Changing a minibinder against FlgB

A histidine stands out on the helical surface this minibinder covers, a polar ring among methionines, valines and aromatic side chains. The target is FlgB, a flagellar basal body rod protein from Borreliella burgdorferi.

Target sequence: MNDFERSVDFSHRYLDVLSLRQSVISDNIANIDTPNFKRSKISFESELEKAFLNEDKNDLNLIKSSDKHLSGFKNLKYSDVKPHRVLDHFSTMNNNGNNVDIDSEVKALVQNQMMYHLMTNVQAHYFKSINIVLK

Starting binder, 87 residues: SKEEKEEYLESKIDFLDSLDDDLVEDLVKFYKFVTGNEASPEQVELFKMFLDEDDDSADEFRGQVRRVKKEYKSFLEGLLEKVKKQN

Computed backbone of the complex, before any changes:
């Protein structure tokens, strides 16, 4: 609605998605030695899109349309296509029962932490800029 | 003053427009712009790692940075519009 409120809301939703992804990656890493553990992953684009489908929370009329849009789980097919292409290797890893690749998970963790850091500072700049304009 | 507010906002918008999403150097500039601190040598190596691989994680990271810059620019443009209407 208001451009300022939308931008602040975007930053909150973005940080929420990053926090969720951080938890999932941390769980994968914590279970690197757990037999038969199946890693979880979060499609950042899909979770961010869900967060933006609620961008008018002060206007609830869009929530019902967003729910119908979310039923088309096709955004998650992006991740299915990638595992399908590597399934011969993933089948072997699934036979071992644990499919966590520590180097990939650590890279994703650090990347996610960097984005979180950037976004918290951008949010701080939103408030600083608003204060400057209102002086 | 209104002119000082406009100049403040316009300079930030111009800076964001000058950045190339694919260049490590411009990611370092964006980091400094946002955090107020120089990226450490270790952080610069992380940026190189994030952008240097031709895989889905590098594409995702570029998209995330691009989205954040786009939204930040949109925020500044909205503020600038309101300042211009304060007459």
């Amino acid at each position: 609605m208001n451009d300022f409120e939308r931008s602040v809301d975007f930053s909150h939703r973005y940080l929420d998605v990053l926090s969720l992804r951080q938890s999932v990656i941390s769980d994968n890493i914590a279970n690197i030695d757990t037999p038969n553990f199946k890693r979880s992953k979060i499609s950042f684009e899909s979770e961010l899109e869900k967060a933006f489908l609620n961008e008018d929370k002060n206007d609830l009329n869009l929530i019902k349309s967003s729910d119908k849009h979310l039923s088309g789980f096709k955004n998650l097919k992006y991740s299915d296509v990638k595992p399908h292409r590597v399934l011969d290797h993933f089948s072997t890893m699934n036979n071992n029962g644990n499919n966590v690749d520590i180097d990939s998970e650590v890279k994703a963790l650090v990347q996610n932490q960097m984005m979180y850091h950037l976004m918290t500072n951008v949010q701080a700049h939103y408030f600083k800029s608003i204060n400057i304009v209102l002086k | 003053s209104k002119e000082e507010k406009e100049e403040y906002l316009e300079s930030k918008i111009d800076f964001l427009d000058s950045l190339d999403d694919d260049l490590v150097e411009d990611l370092v500039k964006f980091y400094k712009f946002v955090t107020g601190n120089e990226a450490s040598p270790e952080q610069v190596e992380l940026f190189k790692m994030f952008l240097d691989e031709d895989d889905d994680s590098a594409d995702e990271f570029r998209g995330q940075v691009r989205r954040v810059k786009k939204e930040y620019k949109s925020f500044l443009e909205g503020l600038l519009e309101k300042v211009k209407k304060q007459n």

All structures and outcomes here are computed rather than measured, so real binding may differ.

At the start, that histidine, the target's His125, hydrogen bonds to the binder's Tyr72 and to the backbone of its Val34. The binder's long fourth helix lays Phe61, Val68, Tyr72, Phe75 and Leu79 along FlgB, while its Glu53 and Asp55 reach from a loop to form salt bridges with the target's Lys107. This design is the current lead until a change betters it.

The first step puts isoleucine in place of Val34, which touches the target's Asn121 and Val122, and phenylalanine in place of Tyr72, which lies against the target's Val122, His125 and Tyr126. Following these changes, the binder is predicted to bind about as tightly as the current lead, so neither is kept. Isoleucine reaches the target's Leu118, while phenylalanine keeps the ring contacts but loses the hydrogen bond. A small gain may offset a small loss.

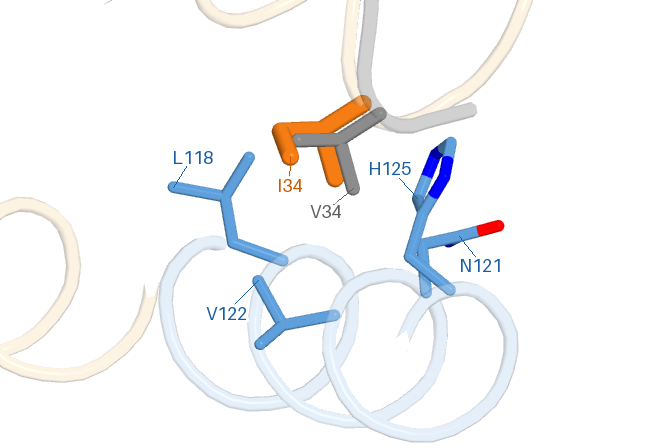
Isoleucine (orange) in place of Val34 (gray), with the target's Leu118, Asn121, Val122 and His125 in blue. Only one of the repeated predictions is pictured each time, with dashes for its possible hydrogen bonds; a bond that most other predictions lack is treated as absent in the text.

Next comes tyrosine in place of Phe61, whose ring rests on the target's Gln111 and Met115. In this variant, the binder's modelled hold on FlgB is essentially unchanged. The tyrosine only grazes those residues and the target's Met114 and Leu118, and its hydroxyl seems to find no useful partner.

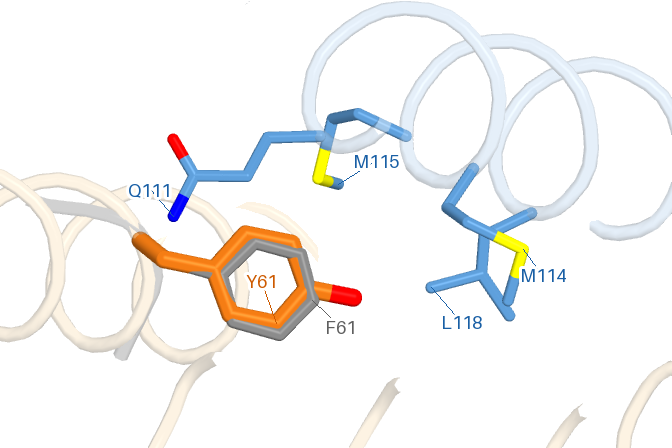
Tyrosine in place of Phe61, with the target's Gln111, Met114, Met115 and Leu118.

Isoleucine in place of Val34, beside the target's Val122, is then paired with aspartate in place of Ser57, which hydrogen bonds to the target's Lys107 and, through its backbone, Gln111. The complex is predicted to be about equally stable. Isoleucine again reaches the target's Leu118, and aspartate trades the serine's bonds for a salt bridge to the target's Lys41, perhaps an even exchange.

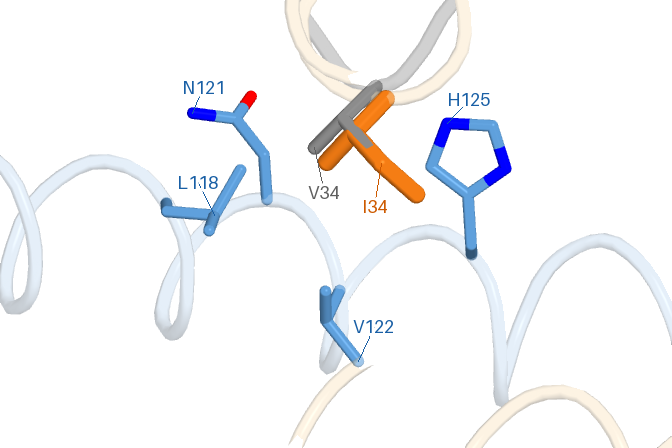
Isoleucine in place of Val34, near the target's Leu118, Asn121, Val122 and His125.

Another step puts tyrosine in place of Glu53, a partner of the target's Lys107, and leucine in place of Phe75, which nestles among the target's Phe4, Ser7, Tyr126, Ser129 and Ile130. This binder is expected to bind about as tightly as the current lead. Tyrosine finds no lasting contact, and leucine touches the target's Arg6, Ser7 and Tyr126. New contacts from the binder's Lys12 and Phe33 to the target's His125 may compensate.

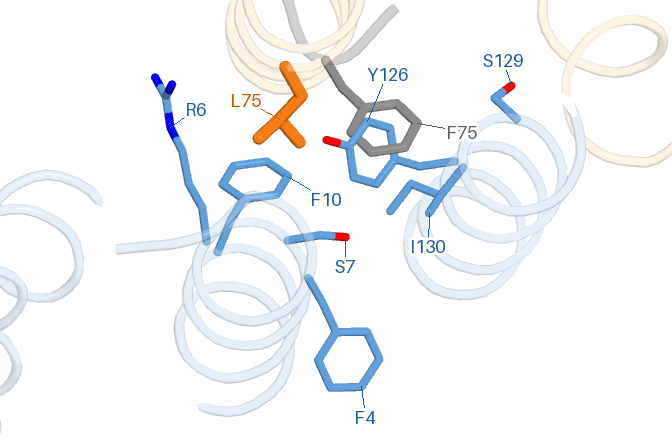
Leucine in place of Phe75, with target residues including Phe4, Arg6, Ser7 and Tyr126.

Leucine now goes in place of Phe50, which covers the target's Val110, Gln111 and Met114, and aspartate in place of Glu53, which pairs with the target's Lys107. The computed hold is much the same. Leucine settles against the target's Lys107 and Gln111, and aspartate loses the salt bridge, suggesting that this bridge is dispensable.

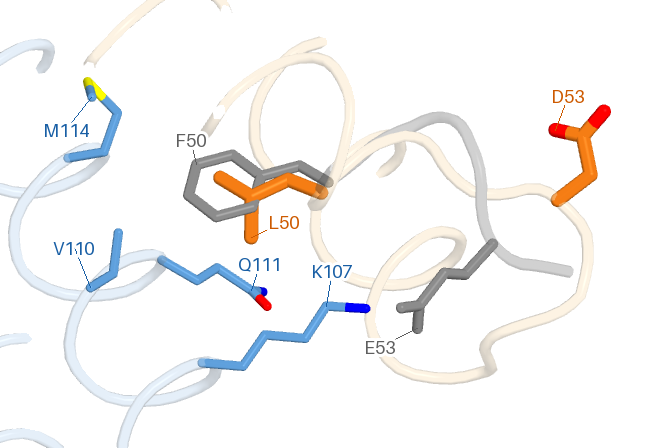
Leucine in place of Phe50 and aspartate in place of Glu53, with the target's Lys107, Val110, Gln111 and Met114.

On the fourth helix, glutamine goes in place of Glu71, next to the target's Phe10, and isoleucine in place of Tyr72, bonded to the target's His125. Following these changes, the modelled complex is about as stable as before. Glutamine keeps the glutamate's contact, whereas isoleucine retains only the target's Val122. The contacts do not explain why losing the ring costs so little.

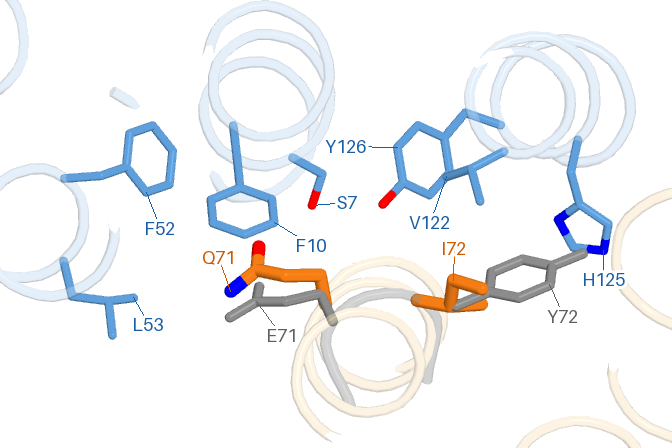
Isoleucine in place of Tyr72 and glutamine in place of Glu71, with target residues including Phe10, Val122 and His125.

Tyrosine in place of Phe61, over the target's Gln111 and Met115, returns alongside serine in place of Lys82, which leans on the target's Phe4. Predicted binding is about as tight as the current lead's. Both new side chains keep the old partners, which probably accounts for the similarity.

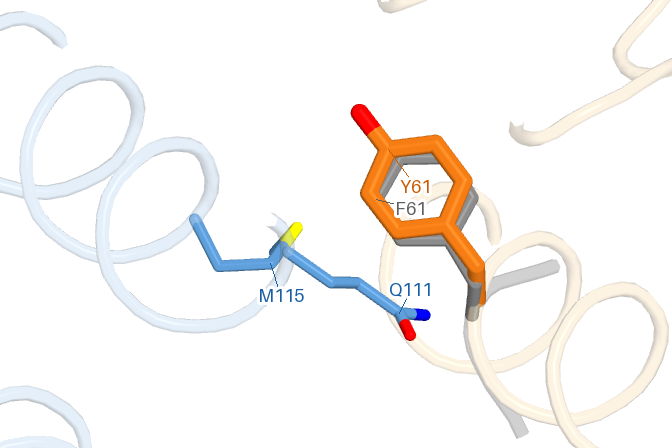
Tyrosine in place of Phe61, with the target's Gln111 and Met115.

The next step combines isoleucine in place of Val34, by the target's Asn121 and Val122, with methionine in place of Arg67, which touches the target's Phe10. In this variant, the expected hold is effectively unchanged. Isoleucine adds no partner, while methionine spreads over the target's Phe10, Tyr14 and Glu45. The binder's Asp55 loses its salt bridge, which may cancel any benefit.

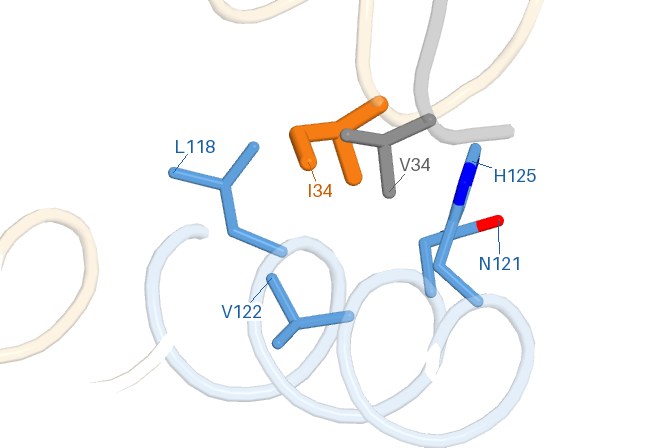
Isoleucine in place of Val34, alongside the target's Leu118, Asn121, Val122 and His125.

Methionine then goes in place of Glu71, beside the target's Phe10, and tyrosine in place of Phe75, in the cluster around the target's Phe4 and Tyr126. The complex is computed to be about equally stable. Methionine adds the target's Tyr14, Glu49, Phe52 and Met119. Tyrosine bonds to the backbone of the target's Tyr126 but leaves its Ser129 and Ile130, so contact seems to be redistributed more than improved.

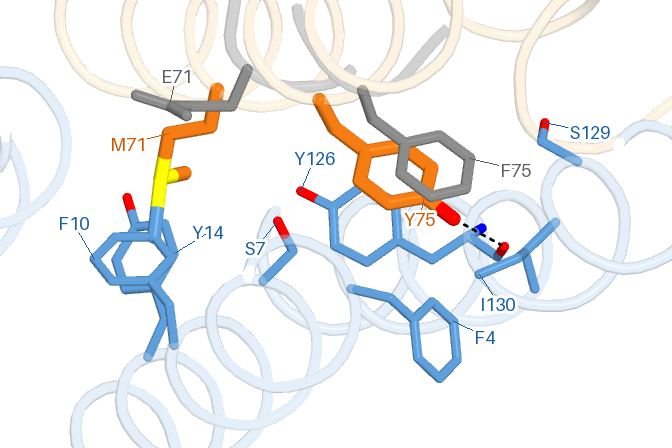
Tyrosine in place of Phe75 and methionine in place of Glu71, with target residues including Phe4, Phe10, Tyr14 and Tyr126.

Next is tryptophan in place of Val68, which sits against the target's Tyr14 and Met119. Following this change, the binder is predicted to bind less tightly, and the current lead stands. The indole keeps both partners, hydrogen bonds to that tyrosine and also meets the target's Phe10, Ser11, Val122 and Tyr126. Touching more need not mean fitting better, and so large a ring probably crowds a space that suits valine.

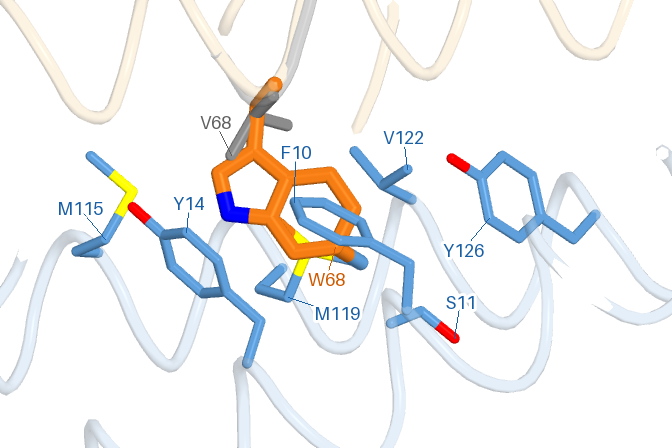
Tryptophan in place of Val68, with target residues including Phe10, Tyr14, Met119 and Tyr126.

Leucine in place of Glu71, by the target's Phe10, comes with methionine in place of Phe75, whose ring spans the target's Phe4 and Ile130. The binder's modelled hold stays about the same. Leucine adds the target's Phe52 and Met119, while methionine keeps only the target's Ser7 and Tyr126. Extra burial at one position may balance thinner packing at the other.

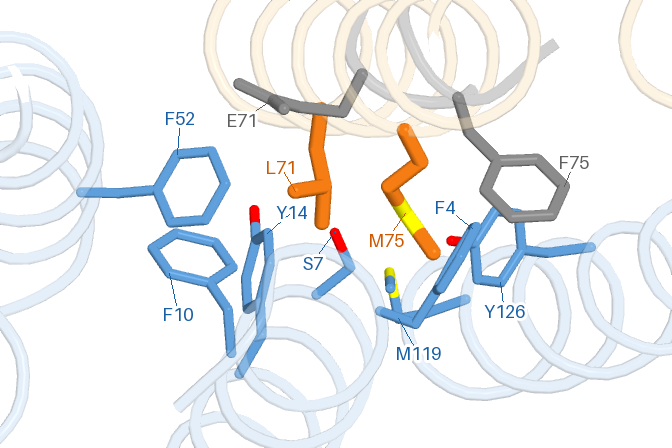
Methionine in place of Phe75 and leucine in place of Glu71, with target residues including Ser7, Phe10, Phe52 and Tyr126.

Methionine now goes in place of Gln43, which just brushes the target's Met114, and valine in place of Arg67, on the target's Phe10. Following these changes, the predicted complex is more stable, and both pass into the current lead. Methionine lies against the target's Met114, and valine meets the target's Phe10, Tyr14, Glu45 and Leu48. Each puts a nonpolar side chain on a largely nonpolar patch, a plausible source of the gain, though their shares cannot be separated.

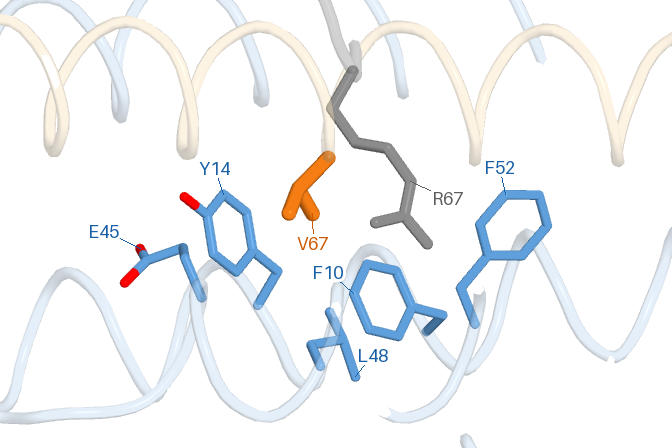
Valine in place of Arg67, with the target's Phe10, Tyr14, Glu45, Leu48 and Phe52.

On that background, glutamate goes in place of Met49, which lies along the target's Lys107, and phenylalanine in place of Tyr72, bonded to the target's His125. The binder is expected to bind about as tightly as the current lead, and neither change is kept. Glutamate retains only a backbone hydrogen bond to the lysine, and phenylalanine stays on the target's Val122 and His125. Once more the tyrosine's hydroxyl appears to matter little.

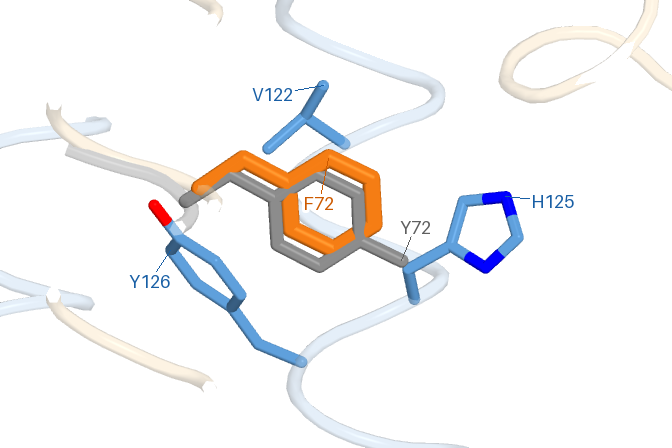
Phenylalanine in place of Tyr72, with the target's Val122, His125 and Tyr126.

On the second helix, glutamate goes in place of Thr35, which touches the target's Asn121. In this variant, the predicted hold is slightly stronger, and the change joins the current lead. Glutamate hydrogen bonds to the target's His117 and Asn121, a helical turn apart. Its length probably lets the carboxylate reach both of these donors.

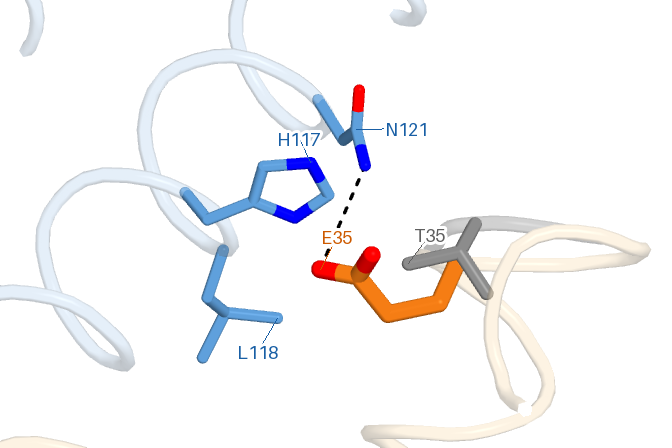
Glutamate in place of Thr35, with the target's His117, Leu118 and Asn121.

Leucine in place of Lys5 is then paired with lysine in place of Val83. Both old residues touch the target's Val133, and the binder's Lys5 also hydrogen bonds to that valine's backbone. The modelled complex is about equally stable, so the current lead stays. Leucine keeps the packing and the new lysine supplies the backbone bond, so the two positions seem to have swapped jobs.

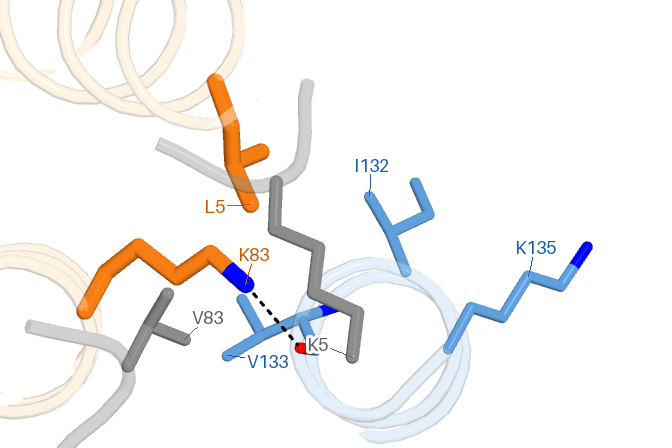
Leucine in place of Lys5 and lysine in place of Val83, with the target's Ile132, Val133 and Lys135.

The next step puts isoleucine in place of Val34, now against the target's Leu118, Asn121 and Val122, and methionine in place of Val67, which in the current lead touches only the target's Phe10. The binder is predicted to bind slightly more tightly, and both changes are carried forward. Isoleucine adds packing against the target's His125, and methionine extends to the target's Tyr14, Glu45 and Leu48. The larger side chains may fill these spaces better, but the same pair made no clear difference to the starting design, so the benefit seems to depend on context.

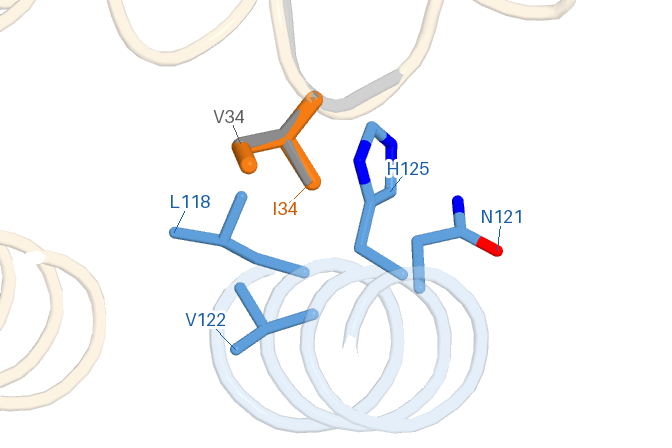
Isoleucine in place of Val34, among the target's Leu118, Asn121, Val122 and His125.

Histidine then goes in place of Glu35, bonded to the target's His117 and Asn121, and phenylalanine in place of Lys82, on the target's Phe4. The computed hold is weaker, and both are dropped. The new histidine touches the target's His117, Leu118 and Asn121 but bonds only to the asparagine, while phenylalanine adds the target's Val133 and Leu134. The lost carboxylate could be responsible, or the new phenyl ring could be displacing the binder's Tyr8 and Leu9, which both leave the target's Val133.

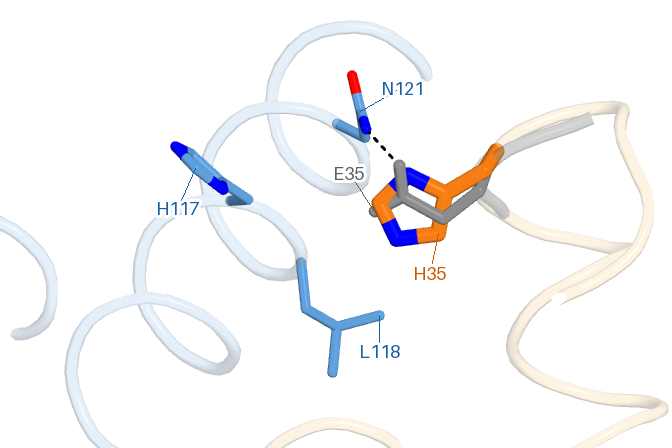
Histidine in place of Glu35, with the target's His117, Leu118 and Asn121.

Threonine in place of Glu35, the partner of the target's His117 and Asn121, comes with arginine in place of Met67, which covers the target's Phe10, Tyr14, Glu45 and Leu48. With these starting residues restored, the complex is predicted to be less stable, and the current lead is retained. Threonine merely skims its neighbours, and arginine keeps the target's Phe10 and forms a salt bridge with its Glu45. That bridge apparently cannot repay the lost hydrogen bonds and packing.

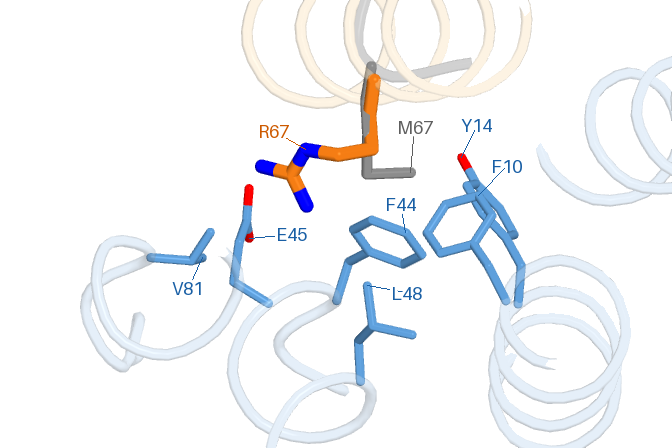
Arginine in place of Met67, with target residues including Phe10, Tyr14, Glu45 and Leu48.

The best design overall has isoleucine in place of Val34, glutamate in place of Thr35, and methionine in place of both Gln43 and Arg67. It is predicted to be a far better binder than the start, and its interface is modelled with confidence.

Final binder: SKEEKEEYLESKIDFLDSLDDDLVEDLVKFYKFIEGNEASPEMVELFKMFLDEDDDSADEFRGQVRMVKKEYKSFLEGLLEKVKKQN

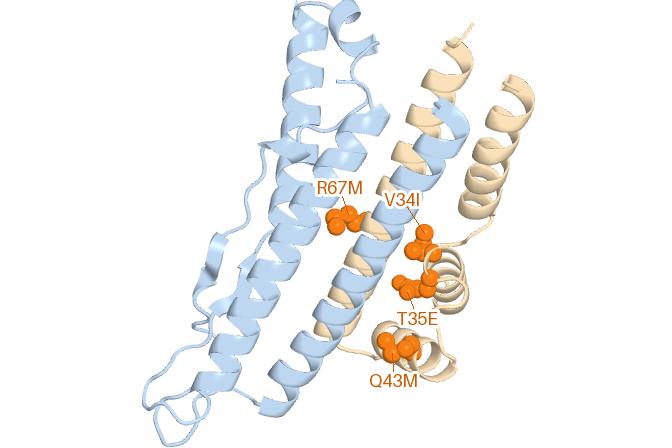
The whole final complex, with the target pale blue, the binder pale orange and the side chains that differ from the start as orange spheres.

Against FlgB, the predictions favor a broad nonpolar face with well-placed polar partners. The binder's Phe61, Val68, Tyr72, Phe75 and Leu79 form its spine, its Leu46, Phe47 and Phe50 cover the target's Met114, and its first helix rests on the target's Val133. Acidic loop residues meet the target's Lys107, although individual salt bridges there seem expendable. The binder's rings at 50, 61, 72 and 75 tolerate the aromatic or aliphatic replacements tried, mostly in pairs, with no clear gain.

The favored combination on the binder is isoleucine at 34 against the target's Leu118, Val122 and His125, glutamate at 35 to bond with the target's His117 and Asn121, methionine at 43 near the target's Met114, and a nonpolar side chain such as methionine at 67 over the target's Phe10, Tyr14 and Leu48. Only the glutamate's slight benefit is seen in isolation. The predictions argue against tryptophan at 68, and against giving up that glutamate together with either phenylalanine at 82 or arginine at 67. They favor side chains sized to the available space over those that simply touch more of the target.